# Edits to a nanobody directed at acyl carrier protein

The target was acyl carrier protein: MASQLDFKELQELSAEILGIDPEQVQMDKSFQRDLAADSLDLVELIAAIEDKYDVELPDEELEKMKTIADLWKFLEQKTAERLEA

The starting binder, a nanobody numbered sequentially along its chain, was: QVQLQESGGGTVQPGGSLKLSCSAAPESTIKIEILGWFRQAPGQEREFVAGISLDDDRTYYADSVKGRFTISRDNAMNAVYLQMNSVKAEDTAVYYCAAIAVSVSSGGGLPRIYWGQGTQVTVSS

Structure prediction before any mutation:
């Protein structure tokens, strides 16, 4: 079965955790600069992402992630790896 | 890595008070942004309790503890304290000190959370 990865679902989850409108969650937005997320919000979001998508976000990936697009690309990569397995 | 040491747990009567302490020892490549506490009761998920930003001393509280718990820090050390007042039976849990931190070499990617080993708080009549 093909991946069930849906950007709207990521938008809604991120908006719920960050306390913002889902329409603000766009690919080019920075978590800190544009969405004004603080570190507590972000660790809560990371935990929610790991639980919802059954993935593990390693330190080396977290260090590089600044935007919604960065997170989305990681999820796309993990979904592709599961289809290959 | 961040070394975290909790102390101060124990048994307290409903309506009583207890003070938890935590000290943090981060490696030089790690900057702690928020230091605080989570808790986990049997059969439940770990939940946030309170935290303090080490940059500006902004405090954060879960709704369930607002007005009863106070977080504070020692400016001379990476140490935080959780003053628990008016404790209730539902406050019974293992309390984990937690550090929310970023790599200083990365220039501010997403943060990671580091955990202490936990200290038991039991509210019993």
């Amino acid at each position: 079965m093909a991946s069930q990865l849906d950007f709207k679902e990521l938008q809604e989850l991120s908006a719920e955790i960050l306390g913002i409108d889902p329409e603000q969650v766009q690919m080019d937005k920075s978590f800190q600069r544009d969405l004004a997320a603080d570190s507590l919000d972000l660790v809560e979001l990371i935990a929610a992402i790991e639980d919802k998508y059954d993935v593990e976000l390693p330190d080396e990936e977290l260090e590089k992630m600044k935007t919604i697009a960065d997170l989305w690309k990681f999820l796309e990569q993990k979904t592709a790896e599961r289809l290959e397995a | 890595q961040v070394q975290l040491q909790e102390s101060g747990g124990g048994t307290v009567q409903p309506g009583g008070s207890l003070k938890l302490s935590c000290s943090a020892a981060p490696e030089s490549t790690i900057k702690i942004e928020i230091l605080g506490w989570f808790r986990q009761a049997p059969g439940q998920e770990r939940e946030f309790v309170a935290g303090i930003s080490l940059d500006d001393d902004r405090t954060y509280y879960a709704d369930s503890v607002k007005g009863r718990f106070t977080i504070s820090r020692d400016n001379a050390m990476n140490a935080v304290y959780l003053q628990m007042n008016s404790v209730k039976a539902e406050d019974t849990a293992v309390y984990y000190c937690a550090a929310i931190a970023v790599s200083v070499s990365s220039g501010g990617g997403l943060p990671r959370i580091y955990w202490g080993q936990g200290t038991q708080v039991t509210v019993s009549s």

No experiments were involved; all structures and effects on binding are computational predictions.

1. The predicted affinity of the I34R/Y60D variant came out behind that of the starting design. The binder's Ile34, in CDR1, had rested against the target's Ser39 and Leu40, whereas arginine only grazed Leu40. In CDR2, Tyr60 had lain against the target's Asp38 and Leu40 and hydrogen-bonded to Asp38; aspartate made no lasting contact. Lost nonpolar cover for Leu40 and a negative charge near Asp38 may have outweighed the hydrogen bonds that CDR3 gained with the target's Glu63 and Leu57. The starting design remained the running best.

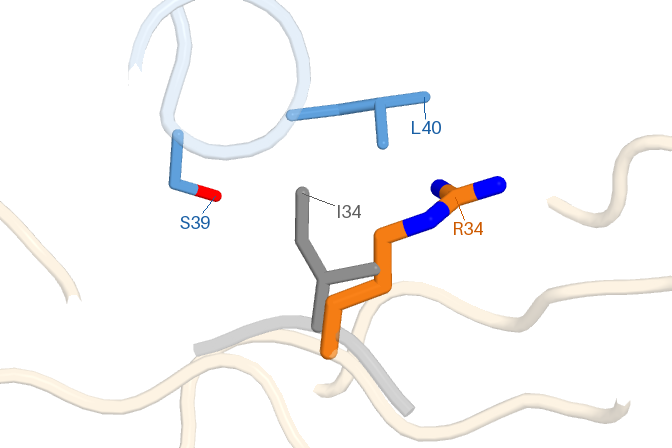
The I34R edit near target Ser39 and Leu40, with the old side chain in gray, the new one in orange and target residues in blue. In every panel, a dashed line is a polar contact in that particular model; the text follows the consensus of the predictions, so the two can differ.

2. In terms of predicted binding, Y60K/S103F was a step backward from the running best. Lys60 formed a salt bridge with the target's Asp38, but neither it nor the binder's Ile34 kept contact with Leu40. In CDR3, Ser103 had touched the target's Glu63, and phenylalanine reached Asp59 as well. The salt bridge may have been poor compensation for uncovering Leu40, or the aromatic ring may have suited its acidic neighbors badly. Neither edit was kept.

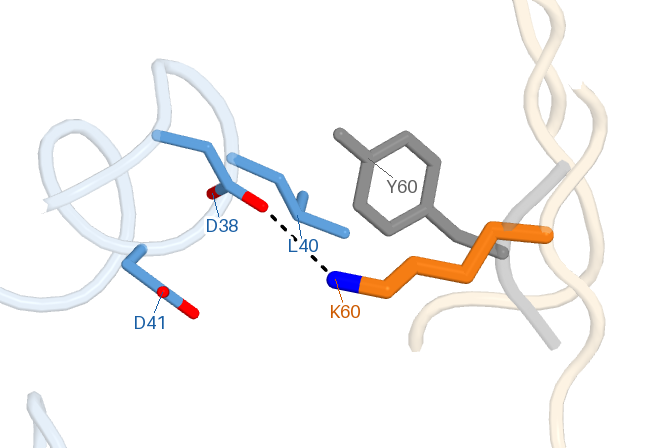
The Y60K edit with target Asp38, Leu40 and Asp41.

3. L110Y in the binder was expected to lower affinity for the target sharply, and was dropped. Leu110, in CDR3, had nestled among the target's Phe31, Leu42, Ile46, Leu62 and Met65, while its backbone hydrogen-bonded to those of Leu62 and Met65. With tyrosine, no reliable binding arrangement emerged. A larger, rigid ring tipped with a hydroxyl probably could not fit this hydrophobic pocket.

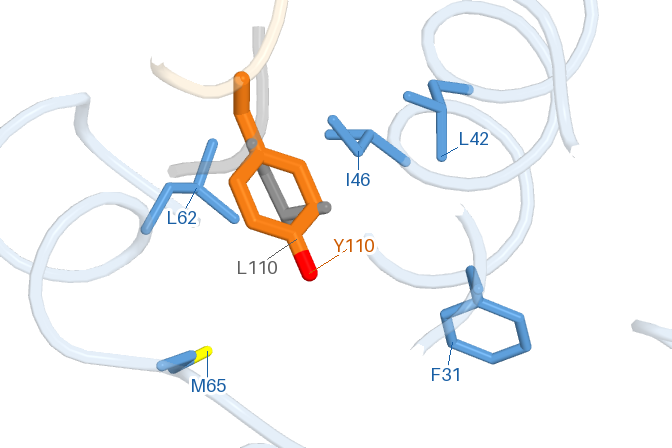
The L110Y edit with target Phe31, Leu42, Ile46, Leu62 and Met65.

4. The modelled interaction made by the G108T/L110A variant lost much of its strength against the running best. Gly108, in CDR3, had only brushed the target's Gln32 and Lys66, while Leu110 had filled the pocket. The variant could not be placed on the target with any certainty. Alanine would leave the pocket largely empty, and a branched threonine could distort a loop shaped around glycine, so either edit might have been responsible. Both were discarded.

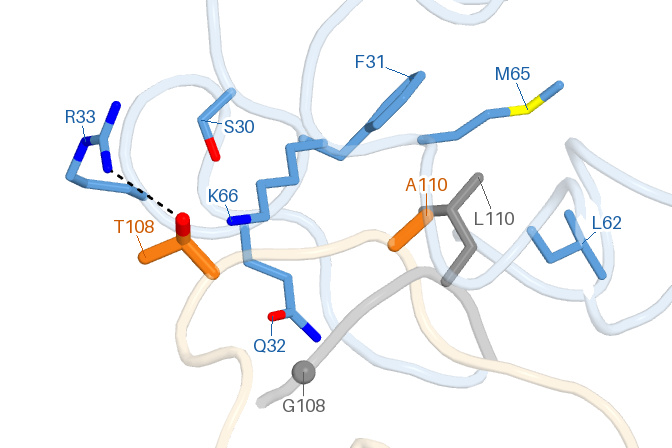
The G108T and L110A edits with target Ser30, Phe31, Gln32, Arg33, Leu62, Met65 and Lys66.

5. G109A/I113V was predicted to render the binder stickier toward the target. In CDR3, Gly109 had skimmed the target's Gln32, Leu62, Glu63 and Met65, and alanine settled against Glu63. Ile113 had scarcely reached the target's Val43, yet the shorter valine made firm contact with it. The backbone of the binder's Gly107 also gained a hydrogen bond to the target's Lys66. Together, a methyl group added and another removed seemed to seat the loop more snugly. This variant became the running best.

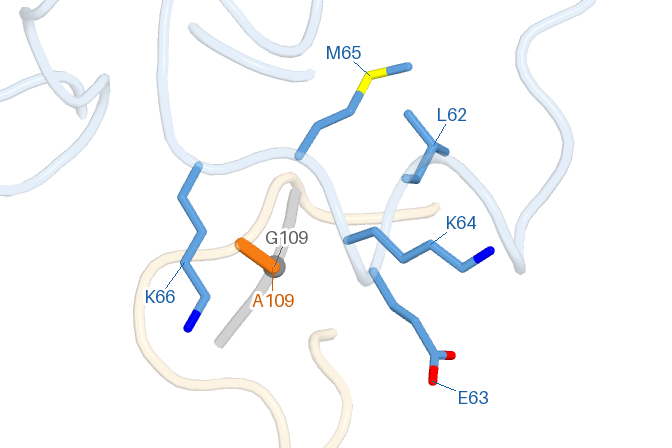
The G109A edit with target Leu62, Glu63, Lys64, Met65 and Lys66.

6. The computed affinity of the D57G/S103P variant, set against the running best, came out ahead. Position 57, in CDR2, had no persistent contact with the target as either aspartate or glycine. Ser103 by now touched the target's Glu63 only lightly, and proline lay more closely against it. Proline may have stiffened CDR3, and removing a negative charge may have eased the approach to an acidic target. Their shares could not be separated, and both edits were carried forward.

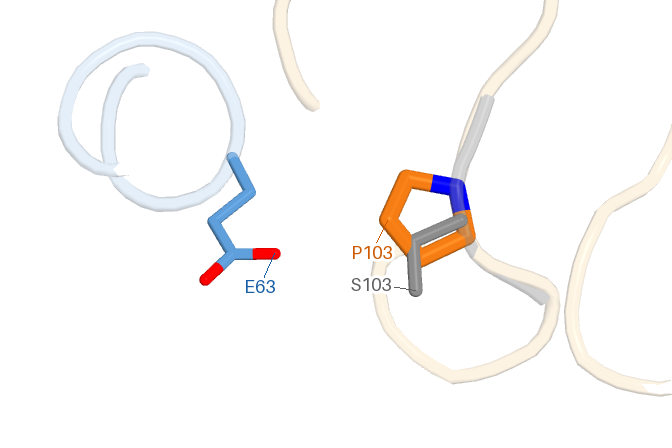
The S103P edit with target Glu63.

7. For predicted binding, A109G/R112L was a step down from the running best. Gly109 gave up alanine's contact with the target's Glu63 and formed a backbone hydrogen bond to Gln32. Arg112, in CDR3, had lain against the target's Asp59 and made a salt bridge with Glu63; leucine touched Asp59, Leu62 and Glu63 but had no charge to offer them. The binder's Tyr60 also lost its hydrogen bond to Asp38, and Pro111 its contact with Ile46. A looser loop and the missing charge were both plausible causes, and the edits were set aside.

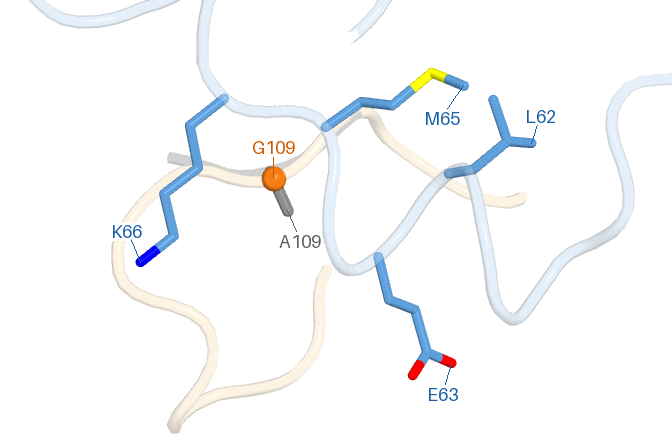
The A109G edit with target Leu62, Glu63, Met65 and Lys66.

8. I100Y/G108Y in the binder was expected to reduce affinity greatly. Ile100, in CDR3, had sat against the target's Ser39, Leu40 and Val43, a largely nonpolar helical surface well suited to an aliphatic side chain. Gly108 had lain at the fringe of the target's Gln32, Met65 and Lys66. The variant yielded no trustworthy model of the complex, perhaps because one or both rings lacked room. The running best was unchanged.

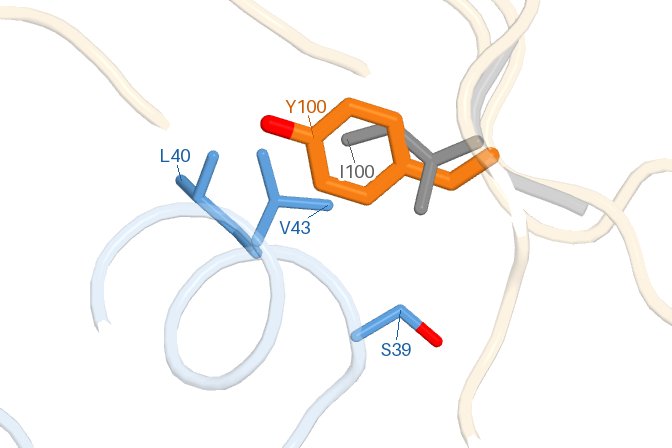
The I100Y edit with target Ser39, Leu40 and Val43, the variant laid onto the earlier design's pose.

9. The interaction made by the Y60M/R112K variant was predicted to lose strength against the running best. Methionine only grazed the target's Asp38 and Leu40, where Tyr60 had supplied a hydrogen bond to the former and a ring against the latter. Lys112 stayed beside the target's Asp59 and formed a salt bridge with it, in place of arginine's bridge to Glu63. Either change could have been costly, despite a new backbone hydrogen bond from the binder's Ala109 to Gln32. Neither was retained.

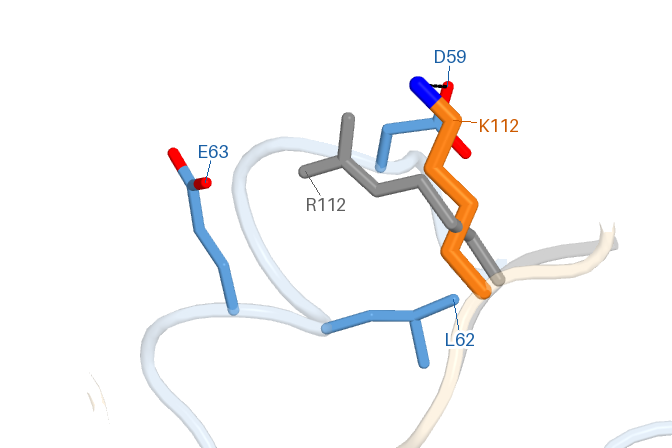
The R112K edit with target Asp59, Leu62 and Glu63.

10. By prediction, E33F/Y60W rendered the binder far less sticky toward the target. Glu33, in CDR1, had touched and hydrogen-bonded to the target's Ser39, a bond that a phenylalanine side chain cannot make. Tryptophan replaced the hydroxyl that Tyr60 had offered to the target's Asp38 and brought a broader ring toward Leu40. No dependable bound structure was obtained, so lost polar pairing and crowding remained only possible explanations. The pair was rejected.

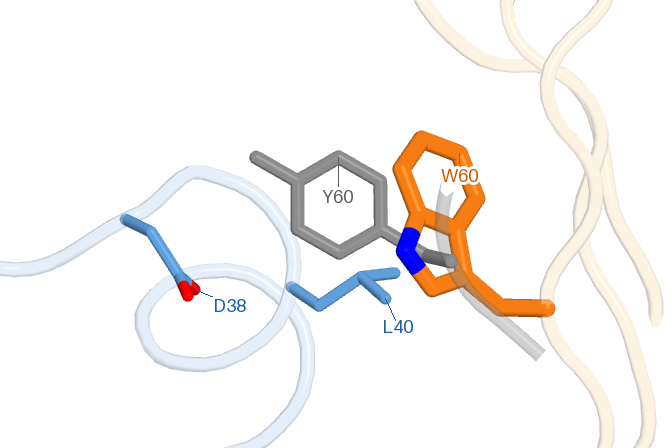
The Y60W edit with target Asp38 and Leu40.

11. The predicted affinity of the R112K variant, with no other edit, came out behind the running best. Lysine again touched the target's Asp59 and formed a salt bridge with it, while the bridge to Glu63 disappeared. Positive charge alone was evidently not enough: arginine's longer reach and broad guanidinium group probably served this acidic patch better. The lysine could therefore explain at least part of the loss in variant 9. Arg112 stayed.

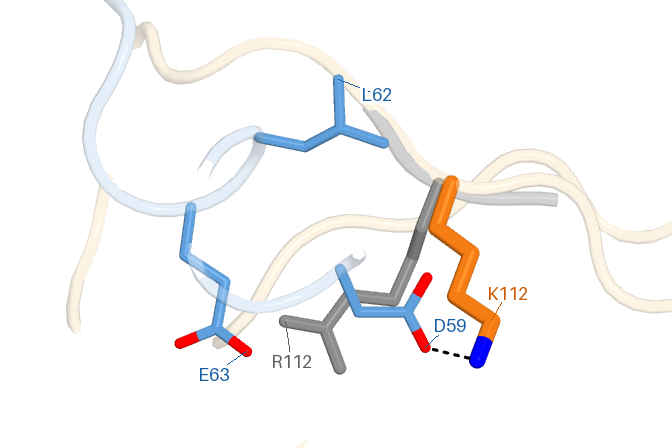
The R112K edit, made alone, with target Asp59, Leu62 and Glu63.

12. In modelled binding, G108Y was a long step backward from the running best. Tyrosine leaned on the target's Arg33, where glycine had made only faint contact with Gln32, Met65 and Lys66. The binder's Ala109 gained a backbone hydrogen bond to Gln32, but Gly107 lost its bond to Lys66. This exchange suggested that a side chain at 108 shifted the loop, possibly because the turn needed backbone angles that favor glycine. Gly108 was retained.

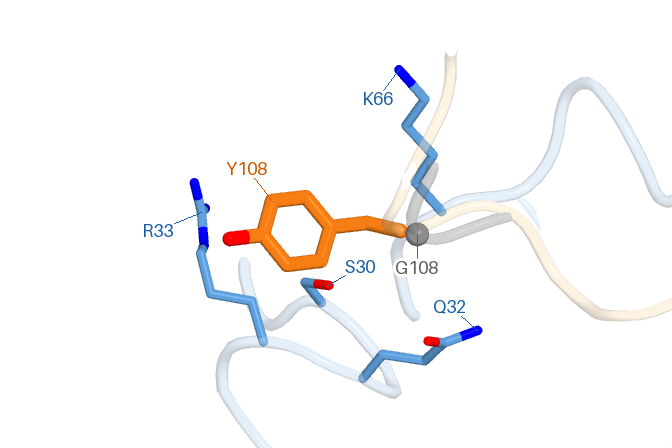
The G108Y edit with target Ser30, Gln32, Arg33 and Lys66.

13. A109G/V113I in the binder was expected to lower affinity markedly. These edits undid those of variant 5. Gly109 traded the contact with the target's Glu63 for a backbone hydrogen bond to Gln32, and Ile113 again hardly met the target's Val43. The binder's Pro111 shifted its contact from Ile46 to Val43. The result supported the value of Ala109 and Val113 as a pair, without showing which mattered more, and both stayed in place.

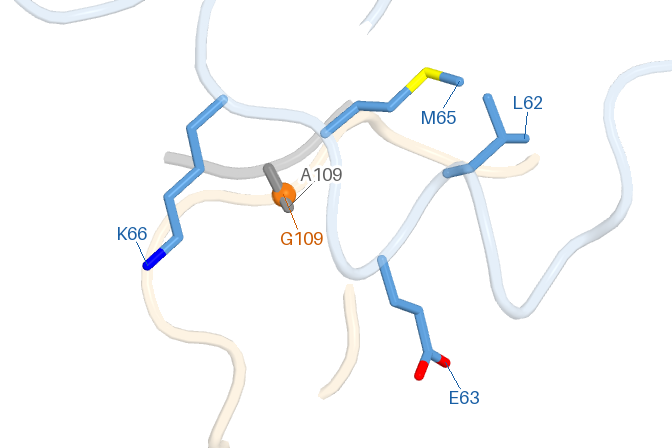
The A109G edit with target Leu62, Glu63, Met65 and Lys66.

14. The computed interaction made by the G107P variant gained strength over the running best. Proline kept the backbone hydrogen bond that glycine had made to the target's Lys66 and added no new contact, so the contacts did not explain the gain. Because proline restricts backbone rotation, it may have held CDR3 closer to its bound shape and reduced the cost of ordering the loop. This variant became the running best.

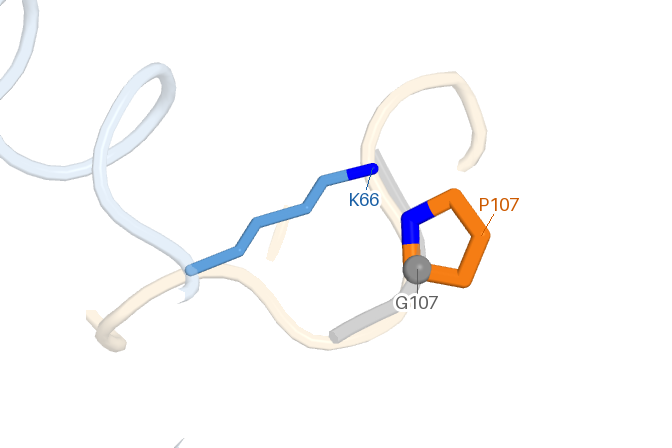
The G107P edit with target Lys66.

15. L110V was predicted to leave the binder much less sticky toward the target. Valine still met the target's Phe31, Ile46, Leu62 and Met65, but it fell short of Leu42 and lost the backbone hydrogen bond to Leu62. The binder's Pro111 parted from Ile46 and Arg112 lost its salt bridge to Glu63, although Ser106 gained a hydrogen bond to the Glu63 backbone. With tyrosine apparently too large and valine too short, the pocket seemed closely matched to leucine, which was kept.

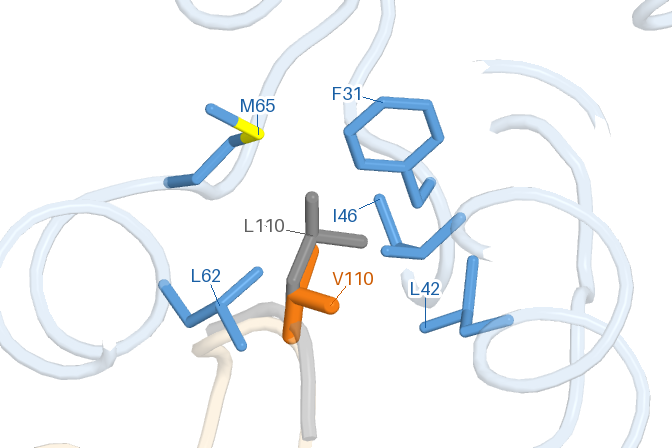
The L110V edit with target Phe31, Leu42, Ile46, Leu62 and Met65.

16. The modelled affinity of the I100L/R112Y variant came out far behind the running best. Ile100 had covered the target's Ser39, Leu40 and Val43, and Arg112 at this stage formed salt bridges with the target's Asp59 and Glu63. How the variant would sit on the target could not be established. Tyrosine necessarily forfeited the charge pairing, and leucine's different branching may also have spoiled the fit at 100. Neither edit was adopted.

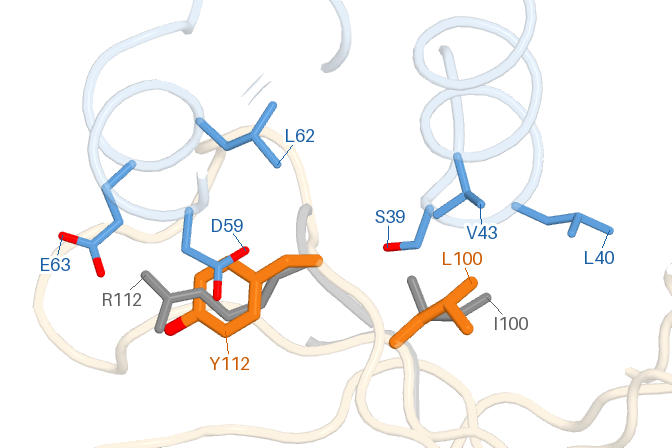
The I100L and R112Y edits with target Ser39, Leu40, Val43, Asp59, Leu62 and Glu63.

17. In terms of predicted binding, R58P/G108S was a large step backward from the running best. Arg58, in CDR2, had formed a salt bridge with the target's Asp38, whereas proline made no stable contact. Ser108 brushed the target's Gln32, Met65 and Lys66, as glycine had, and also Arg33. As with G108Y, the binder's Ala109 gained a backbone hydrogen bond to Gln32 while residue 107 lost its bond to Lys66. The recurrence hinted that even a small side chain disturbed the turn, though Pro58 could also have contributed. Both edits were dropped.

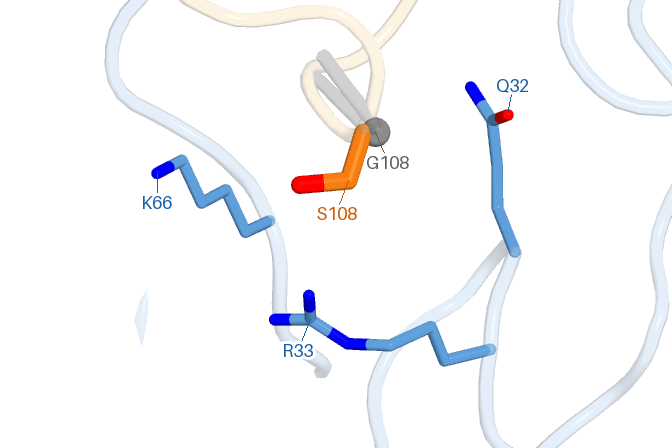
The G108S edit with target Gln32, Arg33 and Lys66.

18. Y60R/I100V in the binder was expected to weaken affinity for the target. Tyr60 had rested on the target's Asp38 and Leu40; arginine kept the Leu40 contact and formed salt bridges with Asp38 and Asp41. Val100 still touched the target's Ser39 and Val43 but no longer reached Leu40. The lost nonpolar contact may have outweighed the salt bridges, which often contribute little when exposed to water, or arginine may itself have been a poorer fit. The running best stood.

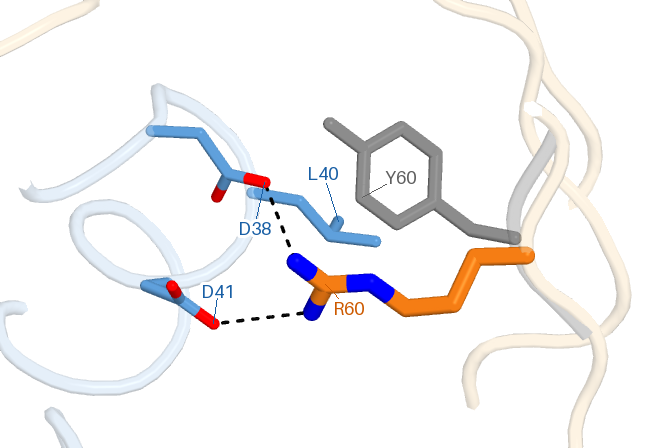
The Y60R edit with target Asp38, Leu40 and Asp41.

19. The interaction made by the R58I variant was predicted to keep roughly the strength of the running best. Isoleucine lost the salt bridge to the target's Asp38 and found no regular contact in its place, so that bridge appeared to be worth little. The large loss in variant 17 thus more likely arose from Ser108 or from proline's effect on the CDR2 backbone. With no gain, the edit was not carried forward.

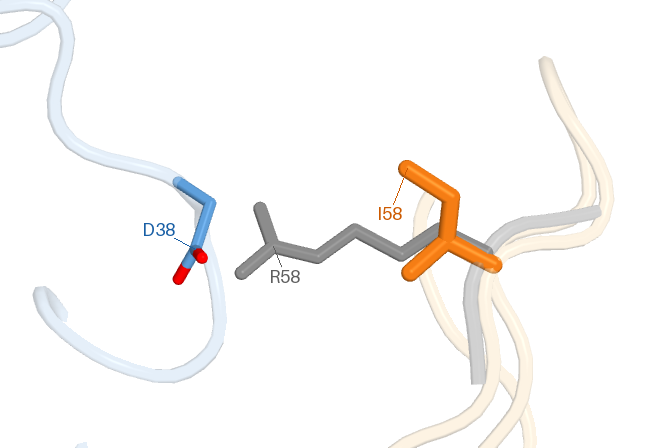
The R58I edit with target Asp38.

The best design overall was variant 14, which carried D57G/S103P/G107P/G109A/I113V. It was predicted to bind far better than the starting design, with a confidently modelled interface.

Its sequence was: QVQLQESGGGTVQPGGSLKLSCSAAPESTIKIEILGWFRQAPGQEREFVAGISLDDGRTYYADSVKGRFTISRDNAMNAVYLQMNSVKAEDTAVYYCAAIAVPVSSPGALPRVYWGQGTQVTVSS

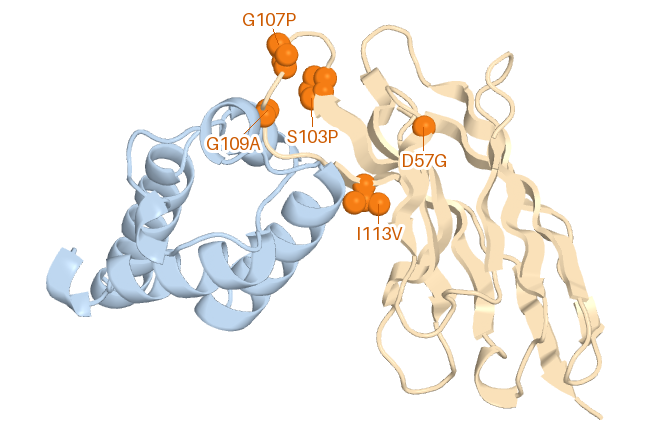
The whole final complex, with the target in pale blue, the binder in pale orange and side chains that differ from the start as orange spheres.

The predictions favored an interface anchored by the binder's Leu110, with its side chain in the target pocket of Phe31, Leu42, Ile46, Leu62 and Met65 and its backbone bonded to the rim. Compact nonpolar residues supported it: Pro111 against the target's Ser39, Leu42 and Ile46, Val113 against Val43, and Ile100 across Ser39, Leu40 and Val43. The binder's Ile34, framework Phe48 and Tyr60 also covered Leu40, and Glu33 hydrogen-bonded to Ser39. Variants altering 33, 34, 60 or 100 all ranked lower, though none of these positions was changed alone.

At the target's Asp59 and Glu63, the predictions favored arginine at binder position 112, even over lysine, whereas the charge at 58 was dispensable. They also favored a CDR3 that was probably stiffer, with Pro107 bonding to the target's Lys66 and with Pro103 and Ala109, each introduced alongside another edit, against Glu63. The changes they disfavored were a larger or smaller residue at 110, a side chain in place of Gly108, and new salt bridges obtained while giving up nonpolar contact with the target's Leu40.